Interviewer: The target is a ComEA family DNA-binding protein from Mycobacteriales, possibly just one domain of it.

Target sequence: MRPRSVGCCRRTERRPTAGALGEAAAPGRVSLNSATEADLDALPGVGPVTAAAIVAWREENGPFASVEQLAEVTGIGPARLQKLTDLVVP

Starting minibinder: SPEERRERRQLIRLFFDFLFRLRNAGDAISEETARRIIDELDRMLRRNPDLARFLKRHNRRFLERAGGLSPYARRLARELLRRIDRVDRAFNQ

Folding the sequences together gives this model.
Amino acid sequence: MRPRSVGCCRRTERRPTAGALGEAAAPGRVSLNSATEADLDALPGVGPVTAAAIVAWREENGPFASVEQLAEVTGIGPARLQKLTDLVVP
Amino acid sequence: SPEERRERRQLIRLFFDFLFRLRNAGDAISEETARRIIDELDRMLRRNPDLARFLKRHNRRFLERAGGLSPYARRLARELLRRIDRVDRAFNQ
Repeated sequence: MRPRSVGCCRRTERRPTAGALGEAAAPGRVSLNSATEADLDALPGVGPVTAAAIVAWREENGPFASVEQLAEVTGIGPARLQKLTDLVVP
Repeated sequence: SPEERRERRQLIRLFFDFLFRLRNAGDAISEETARRIIDELDRMLRRNPDLARFLKRHNRRFLERAGGLSPYARRLARELLRRIDRVDRAFNQ
């Protein structure tokens, strides 16, 4: 019986390209949809509560479709959103 | 339903708004105002009890990571945690 290794082909070997969510974060930018709370907390003007709120938002509402949706998150007003626009991507 | 999704978003938003105020201006929140907010969160949570475990996790993390909270603000966060925990236990039993 030789079931090992041959069946170790993960579905991810050929990583099918998912349209809207297949994009890796650009260098120097943080992905809103894949970032951890720690990654988000490191952003200027984003503290622990706001970082947790971002993660909570996407868990309840699904992936961010645009950076502008951060306006719906606790602690992100217009000025902070403008500053974050250059630092994050969906 | 759309109305249920709206209430769930409102609950989560109010929860994080409260934590944000506790961290940034907690001593400015009167006892009366804090009780109204906690009571409203409790009412909304009882209508959406499956969110209790989720909010409990975030409330605990807030308390663990909020080294600079005043005793008053910390007490308010702990009171909210007790309310959430009660709903979580009732829902998951």

Designer: All the structures and binding effects here come from computation, and none from measurement.

Interviewer: The first candidate changes the binder's helix 1 with Phe20Val. The phenylalanine lies against the target's Val49, Thr74 and Gly75. What happens?

Designer: It ranks far below the starting design, which remains the reference for comparison. The model finds no reliable way to place it on the target. Valine is still hydrophobic, but probably too short to cover that patch.

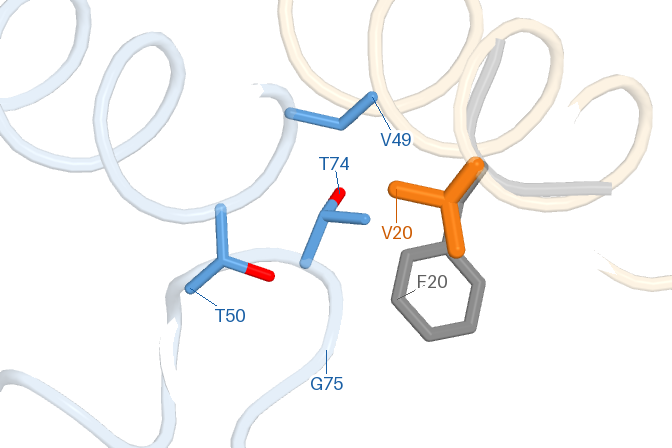
Binder change Phe20Val, with the old side chain gray, the new one orange, and target Val49, Thr50, Thr74 and Gly75 blue. Each close-up shows one of several predicted models, with close polar atoms joined by dashes; the description keeps to bonds found in a majority of the models.

Interviewer: What about Leu51Ala, in helix 3? That leucine only grazes the target's Glu60.

Designer: This one ranks higher and becomes the reference, so Ala51 carries forward. The alanine makes no lasting contact with the target, and the contacts don't explain the gain. Possibly less bulk here lets the binder settle more comfortably.

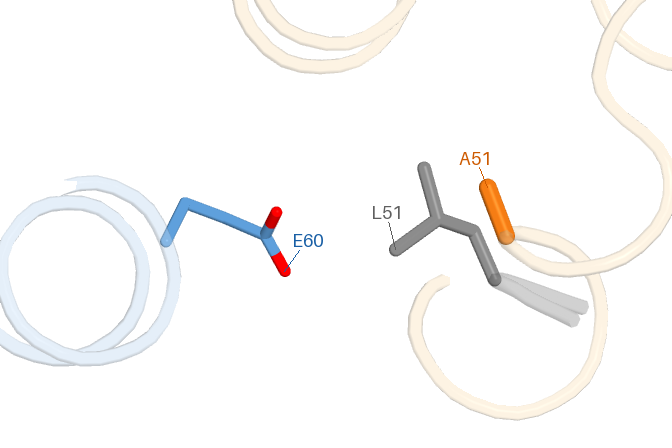
Leu51Ala beside the target's Glu60.

Interviewer: Take Ile12Lys + Arg13Lys, in helix 1. Ile12 rests on target Glu60, while Arg13 hydrogen-bonds to target Thr74 and the backbone of Glu72.

Designer: The pair scores far below the reference. Lys12 keeps touching Glu60 and adds a salt bridge, but Lys13 only brushes its partners. The binder's Phe20 and Arg23 leave target Val49 as Leu19 moves onto it, and its Arg8 stops packing against Glu60. The new bridge seems not to offset these losses, though neither change can be blamed alone.

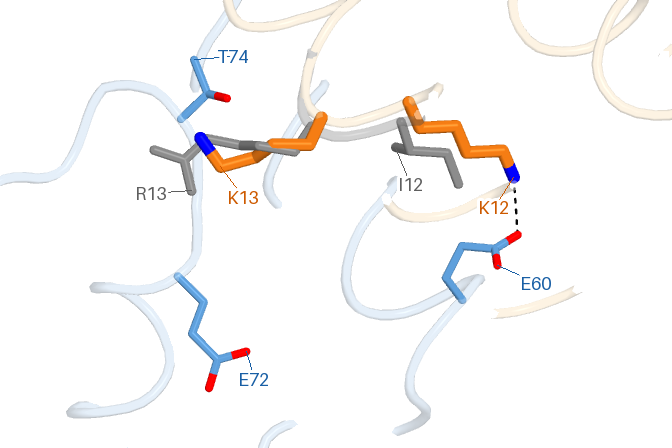
Ile12Lys + Arg13Lys with target Glu60, Glu72 and Thr74.

Interviewer: How does Phe20Trp fare, with a larger ring where phenylalanine meets target Val49, Thr74 and Gly75?

Designer: It ranks about level, so Phe20 stays. Tryptophan covers the same patch, while the binder's Leu19 gains contact with target Val49 and its His58 with target Val55. There is apparently room for a bigger ring, but no clear reward for it.

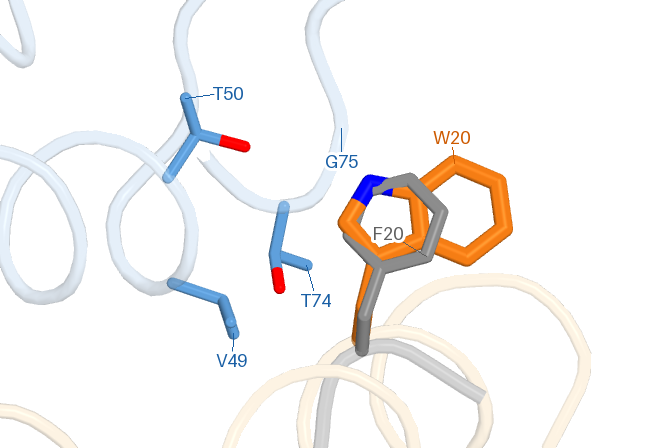
Phe20Trp with target Val49, Thr50, Thr74 and Gly75.

Interviewer: And Arg8Lys? That helix 1 arginine lies along target Glu60 and forms a salt bridge with it.

Designer: By the model, the candidate is much less likely to bind, and it has no dependable pose. Lysine keeps the positive charge, so charge alone seems insufficient. Arginine reaches farther, and its flat guanidinium group can meet both oxygens of a carboxylate, which may be what matters here.

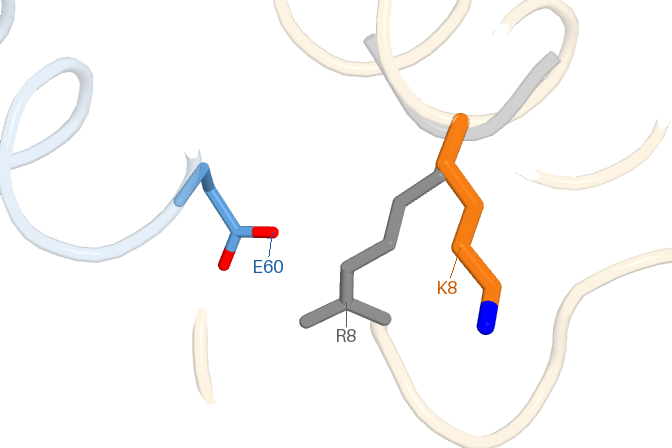
Arg8Lys beside the target's Glu60.

Interviewer: Next is Arg8His + Asp17Tyr. Arg8 pairs with target Glu60, and Asp17, farther along helix 1, hydrogen-bonds to target Thr74.

Designer: That ranks far lower, with no convincing placement on the target. Histidine is shorter than arginine and mostly uncharged, while tyrosine puts a bulky ring in place of a compact acid. Either could break a polar anchor, and this candidate can't separate them.

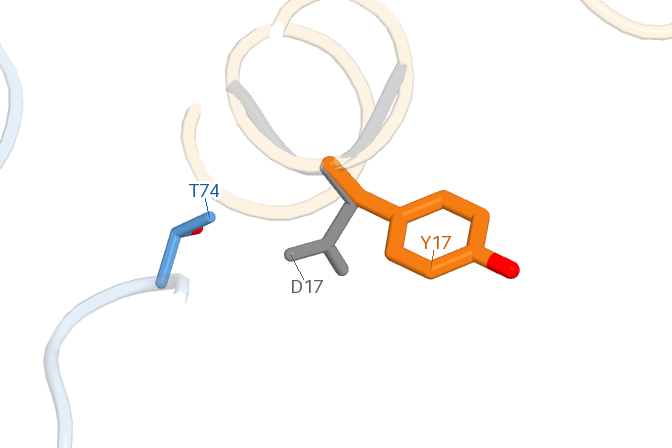
Asp17Tyr beside the target's Thr74.

Interviewer: Phe20Tyr adds a hydroxyl to the ring that sits on target Val49, Thr74 and Gly75. Does it matter?

Designer: The ranking hardly moves, and the reference is unchanged. Tyrosine lies against the same residues. Presumably the ring does the work, and the hydroxyl is tolerated without contributing much.

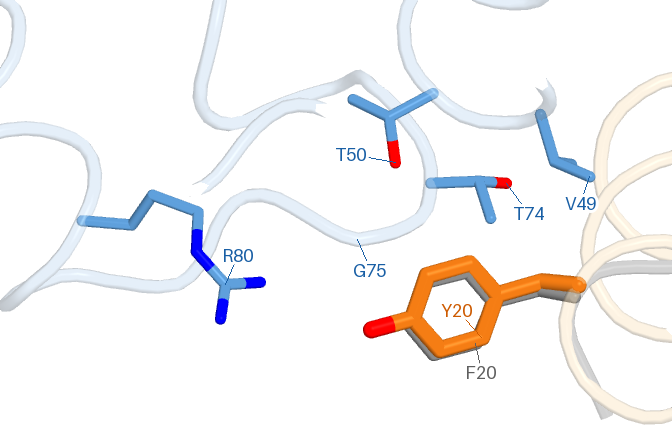
Phe20Tyr with target Val49, Thr50, Thr74, Gly75 and Arg80.

Interviewer: What of Arg13Lys + Asp17Ser? Both original residues hydrogen-bond to target Thr74, and Arg13 also bonds to the Glu72 backbone.

Designer: Together they score far below the reference. Lys13 is left skimming Glu72 and Thr74, and Ser17 scarcely reaches Thr74. Both replacements are polar but shorter, so the likely cause is the loss of hydrogen bonds to this stretch of the target. Their separate shares aren't clear from this pair.

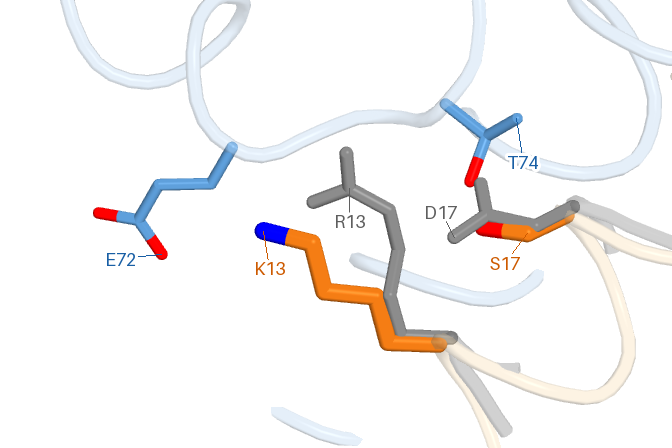
Arg13Lys + Asp17Ser with target Glu72 and Thr74.

Interviewer: Consider Arg23Ala + Arg61Lys. Arg23, in helix 1, leans on target Pro48 and Val49. Arg61, in helix 3, makes a salt bridge with target Glu37.

Designer: The model finds this candidate more likely to bind. It becomes the reference, keeping both changes alongside Ala51. Ala23 has only a faint contact with Val49, and Lys61 preserves the Glu37 bridge. Removing a long, charged side chain from beside a hydrophobic patch might help, but the credit belongs to the pair.

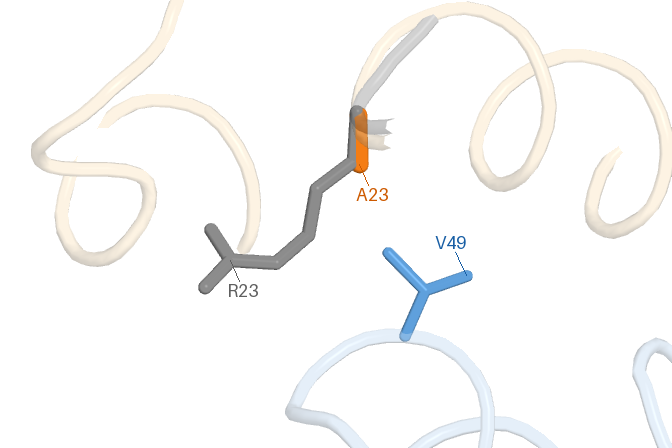
Arg23Ala beside the target's Val49.

Interviewer: What does Asp17Ser do by itself, replacing the aspartate that hydrogen-bonds to target Thr74?

Designer: It ranks far lower. Serine makes only marginal contact with Thr74. The binder's Arg13 also loses its bond to the target's Glu72 backbone, and its Phe20 comes off Thr74. So this change is enough to do the damage, perhaps because the aspartate holds its neighbors in register with the target loop.

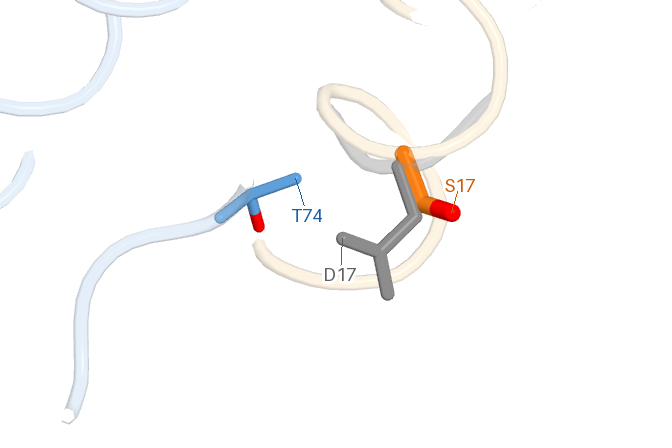
Asp17Ser beside the target's Thr74.

Interviewer: Then Ile12Glu + Arg65Tyr. Ile12 sits against target Glu60, and Arg65, in helix 3, has a salt bridge to target Glu37.

Designer: The candidate falls far below the reference, and its position on the target is uncertain. Glu12 would bring a negative charge up to Glu60, and tyrosine can't supply the positive charge that paired with Glu37. Both plausibly suit this acidic surface poorly, but their effects are entangled.

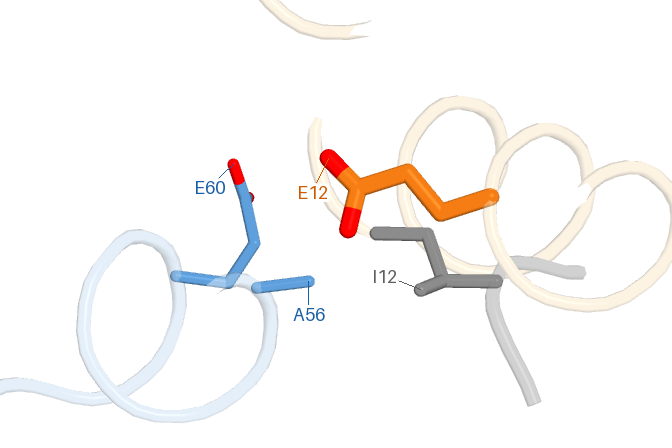
Ile12Glu with target Ala56 and Glu60.

Interviewer: Asp17Arg reverses the charge of the residue bonded to target Thr74. What does the model say?

Designer: It says binding is much less likely. The binder adopts a different pose, with Arg17 forming salt bridges to target Glu37 and Glu59. Those look attractive in isolation, but they come with the loss of the original arrangement. Like serine, arginine seems unable to reproduce the aspartate's fit at Thr74.

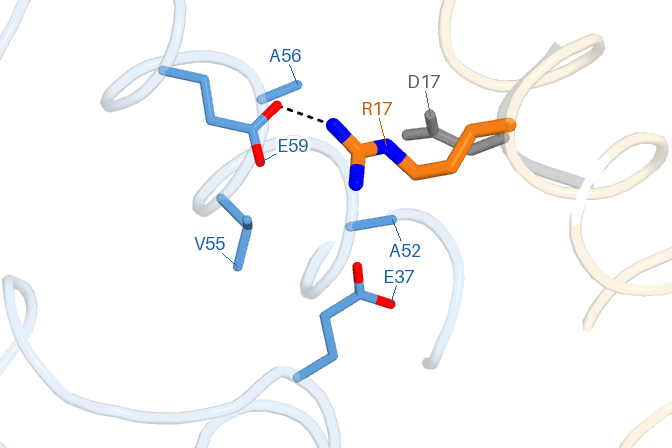
Asp17Arg with target Glu37, Ala52, Val55, Ala56 and Glu59.

Interviewer: How about Arg9Gln, in helix 1? In the reference, that arginine just brushes target Glu60 and Asn61.

Designer: The two designs score about the same, and Arg9 stays. Gln9 gains a hydrogen bond to Asn61 without a clear benefit. This position is probably peripheral, where a new bond largely replaces one that water would provide.

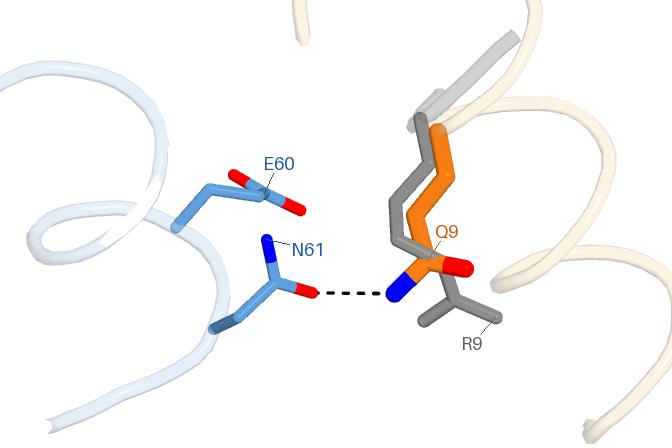
Arg9Gln with target Glu60 and Asn61.

Interviewer: Now Ile12Val + Phe16Leu, both in helix 1. Ile12 contacts target Glu60, and Phe16 rests on target Ala52, Ala53, Ala56 and Thr74.

Designer: It ranks far below the reference. The pose changes, and neither new residue keeps a stable contact with the target. Alanines leave a shallow surface that a large side chain can fill, so shrinking both binder residues probably removes too much packing. Phe16 is a natural suspect, but it isn't changed alone.

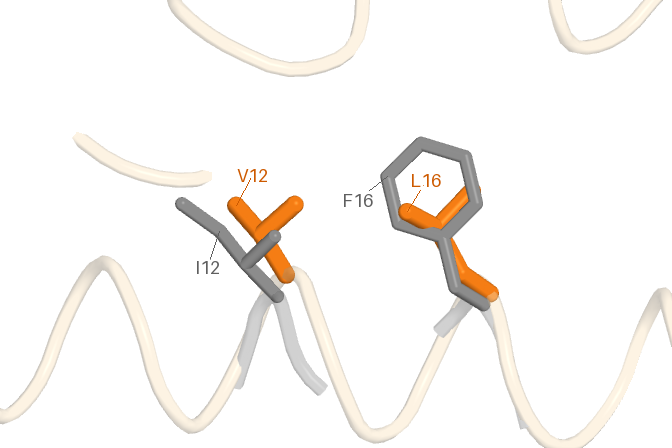
The binder changes Ile12Val + Phe16Leu.

Interviewer: What happens with Arg13Gln, at the arginine that hydrogen-bonds to target Thr74 and the Glu72 backbone?

Designer: The model rates it much less likely to bind. Glutamine retains only a glancing contact with Glu72, and the hydrogen bonds are gone. Lysine lost them too in the paired changes, which suggests that this site needs arginine's reach and spread of donors.

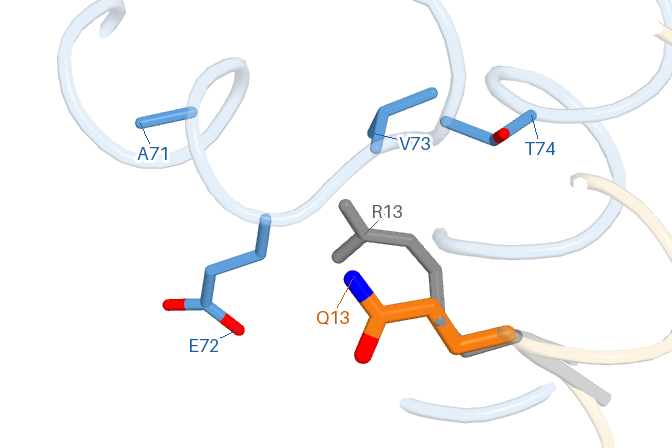
Arg13Gln with target Ala71, Glu72, Val73 and Thr74.

Interviewer: In helix 3, take His58Asn + Arg65Glu. His58 lightly touches target Ala52, Ala56 and Glu59, while Arg65 bridges to target Glu37.

Designer: This scores below the reference, though the drop is less severe. Asn58 hydrogen-bonds to Glu59, but Glu65 has no persistent target contact, and the binder's Lys61 loses its Glu37 bridge as well. Its Phe20 also leaves target Val49 as Leu19 moves in. Repulsion between Glu65 and Glu37 is a reasonable guess, although Asn58 may contribute.

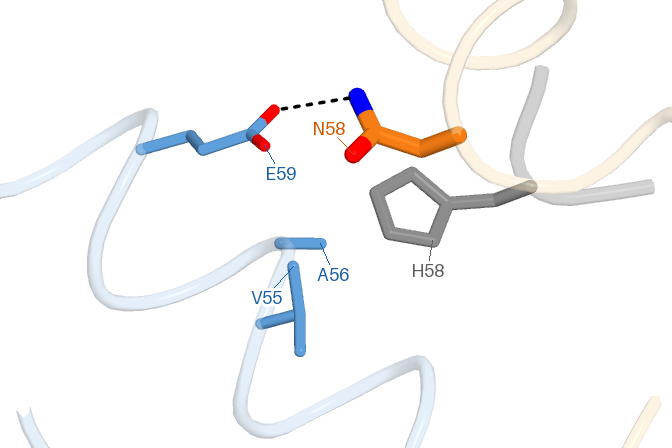
His58Asn with target Val55, Ala56 and Glu59.

Interviewer: And Phe54Met? That helix 3 phenylalanine lies against target Ala56 and Glu59.

Designer: It ranks higher, so Met54 carries forward in the new reference. Methionine makes only light contact with Ala56, Glu59 and Glu60, so added packing doesn't account for the gain. A flexible side chain may fit beside these glutamates more easily than a rigid ring.

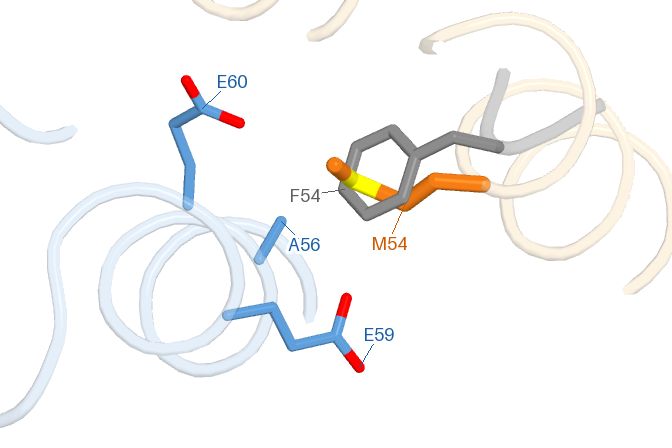
Phe54Met with target Ala56, Glu59 and Glu60.

Interviewer: Phe20Leu removes the aromatic ring from target Val49, Thr74 and Gly75. How does that compare?

Designer: It comes out roughly even, and Phe20 is retained. Leucine holds on to Val49 and Thr74 but not Gly75, and the binder's Arg13 gains packing against Thr74. A ring seems optional, then, provided the hydrophobic side chain reaches farther than valine.

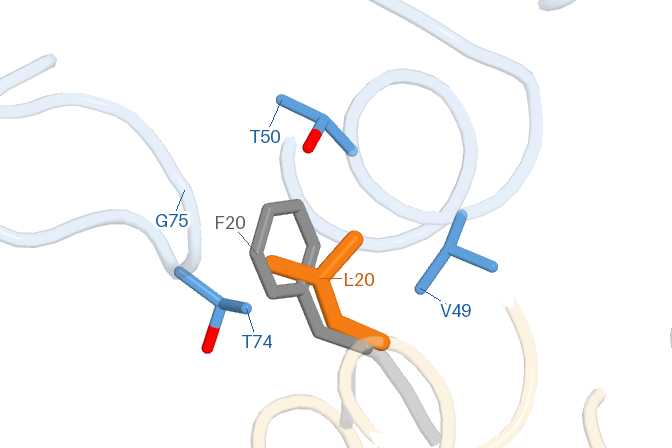
Phe20Leu with target Val49, Thr50, Thr74 and Gly75.

Interviewer: What about Phe20Gln, at that same contact with target Val49, Thr74 and Gly75?

Designer: It scores far below the reference, and the model can't settle on a trustworthy pose. Glutamine has at least leucine's reach but ends in a polar amide. Taken together, the changes at position 20 suggest a need for both size and hydrophobicity.

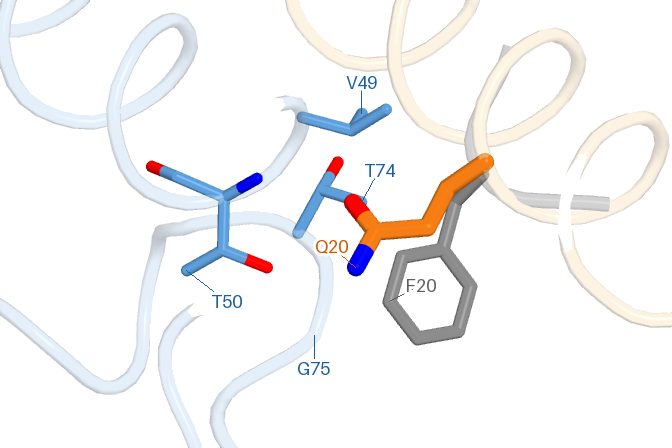
Phe20Gln with target Val49, Thr50, Thr74 and Gly75.

Interviewer: Which design is best overall?

Designer: The one carrying Arg23Ala + Leu51Ala + Phe54Met + Arg61Lys. It ranks far above the start, and its interface is predicted with confidence.

Final sequence: SPEERRERRQLIRLFFDFLFRLANAGDAISEETARRIIDELDRMLRRNPDAARMLKRHNRKFLERAGGLSPYARRLARELLRRIDRVDRAFNQ

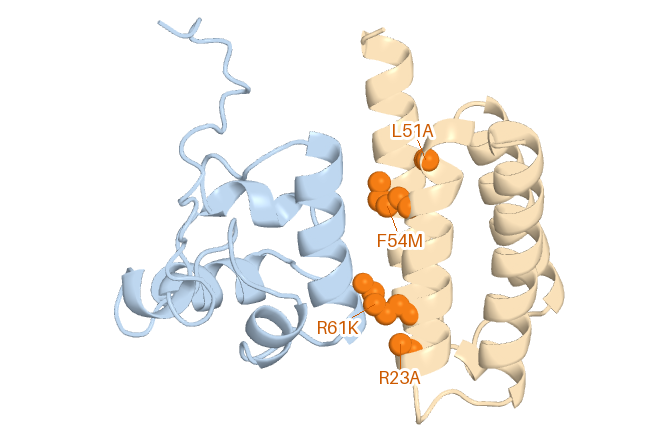
The whole final complex, with the target pale blue, the binder pale orange, and side chains that differ from the start as orange spheres.

Interviewer: So what does this target want from a binder?

Designer: The predictions favor a hydrophobic center with well-matched polar contacts around it. Binder position 20 needs a sizable hydrophobic side chain over target Val49 and Thr74: phenylalanine, tyrosine, tryptophan or leucine. The binder's Phe16 covers target Ala52, Ala53 and Ala56, and its Ile12 meets Glu60, though both are changed only in combinations. Its His58 and Phe62 add packing from helix 3.

Among polar residues, the model favors keeping the binder's Arg8 at target Glu60 and its Asp17 at target Thr74. Arg13 is also sensitive to replacement, although its hydrogen bonds aren't evident in the final complex. Positive side chains on helix 3 complement the target's acids, with Arg57 at Glu59, and Lys61 and Arg65 at Glu37.

The predictions argue against valine or glutamine at binder position 20, against treating lysine as a substitute for Arg8, and probably against acids facing the target's glutamates. The gains come with smaller or more flexible side chains at binder positions 51 and 54 and, jointly, 23 and 61, whereas a new salt bridge or hydrogen bond is no guarantee of a higher rank.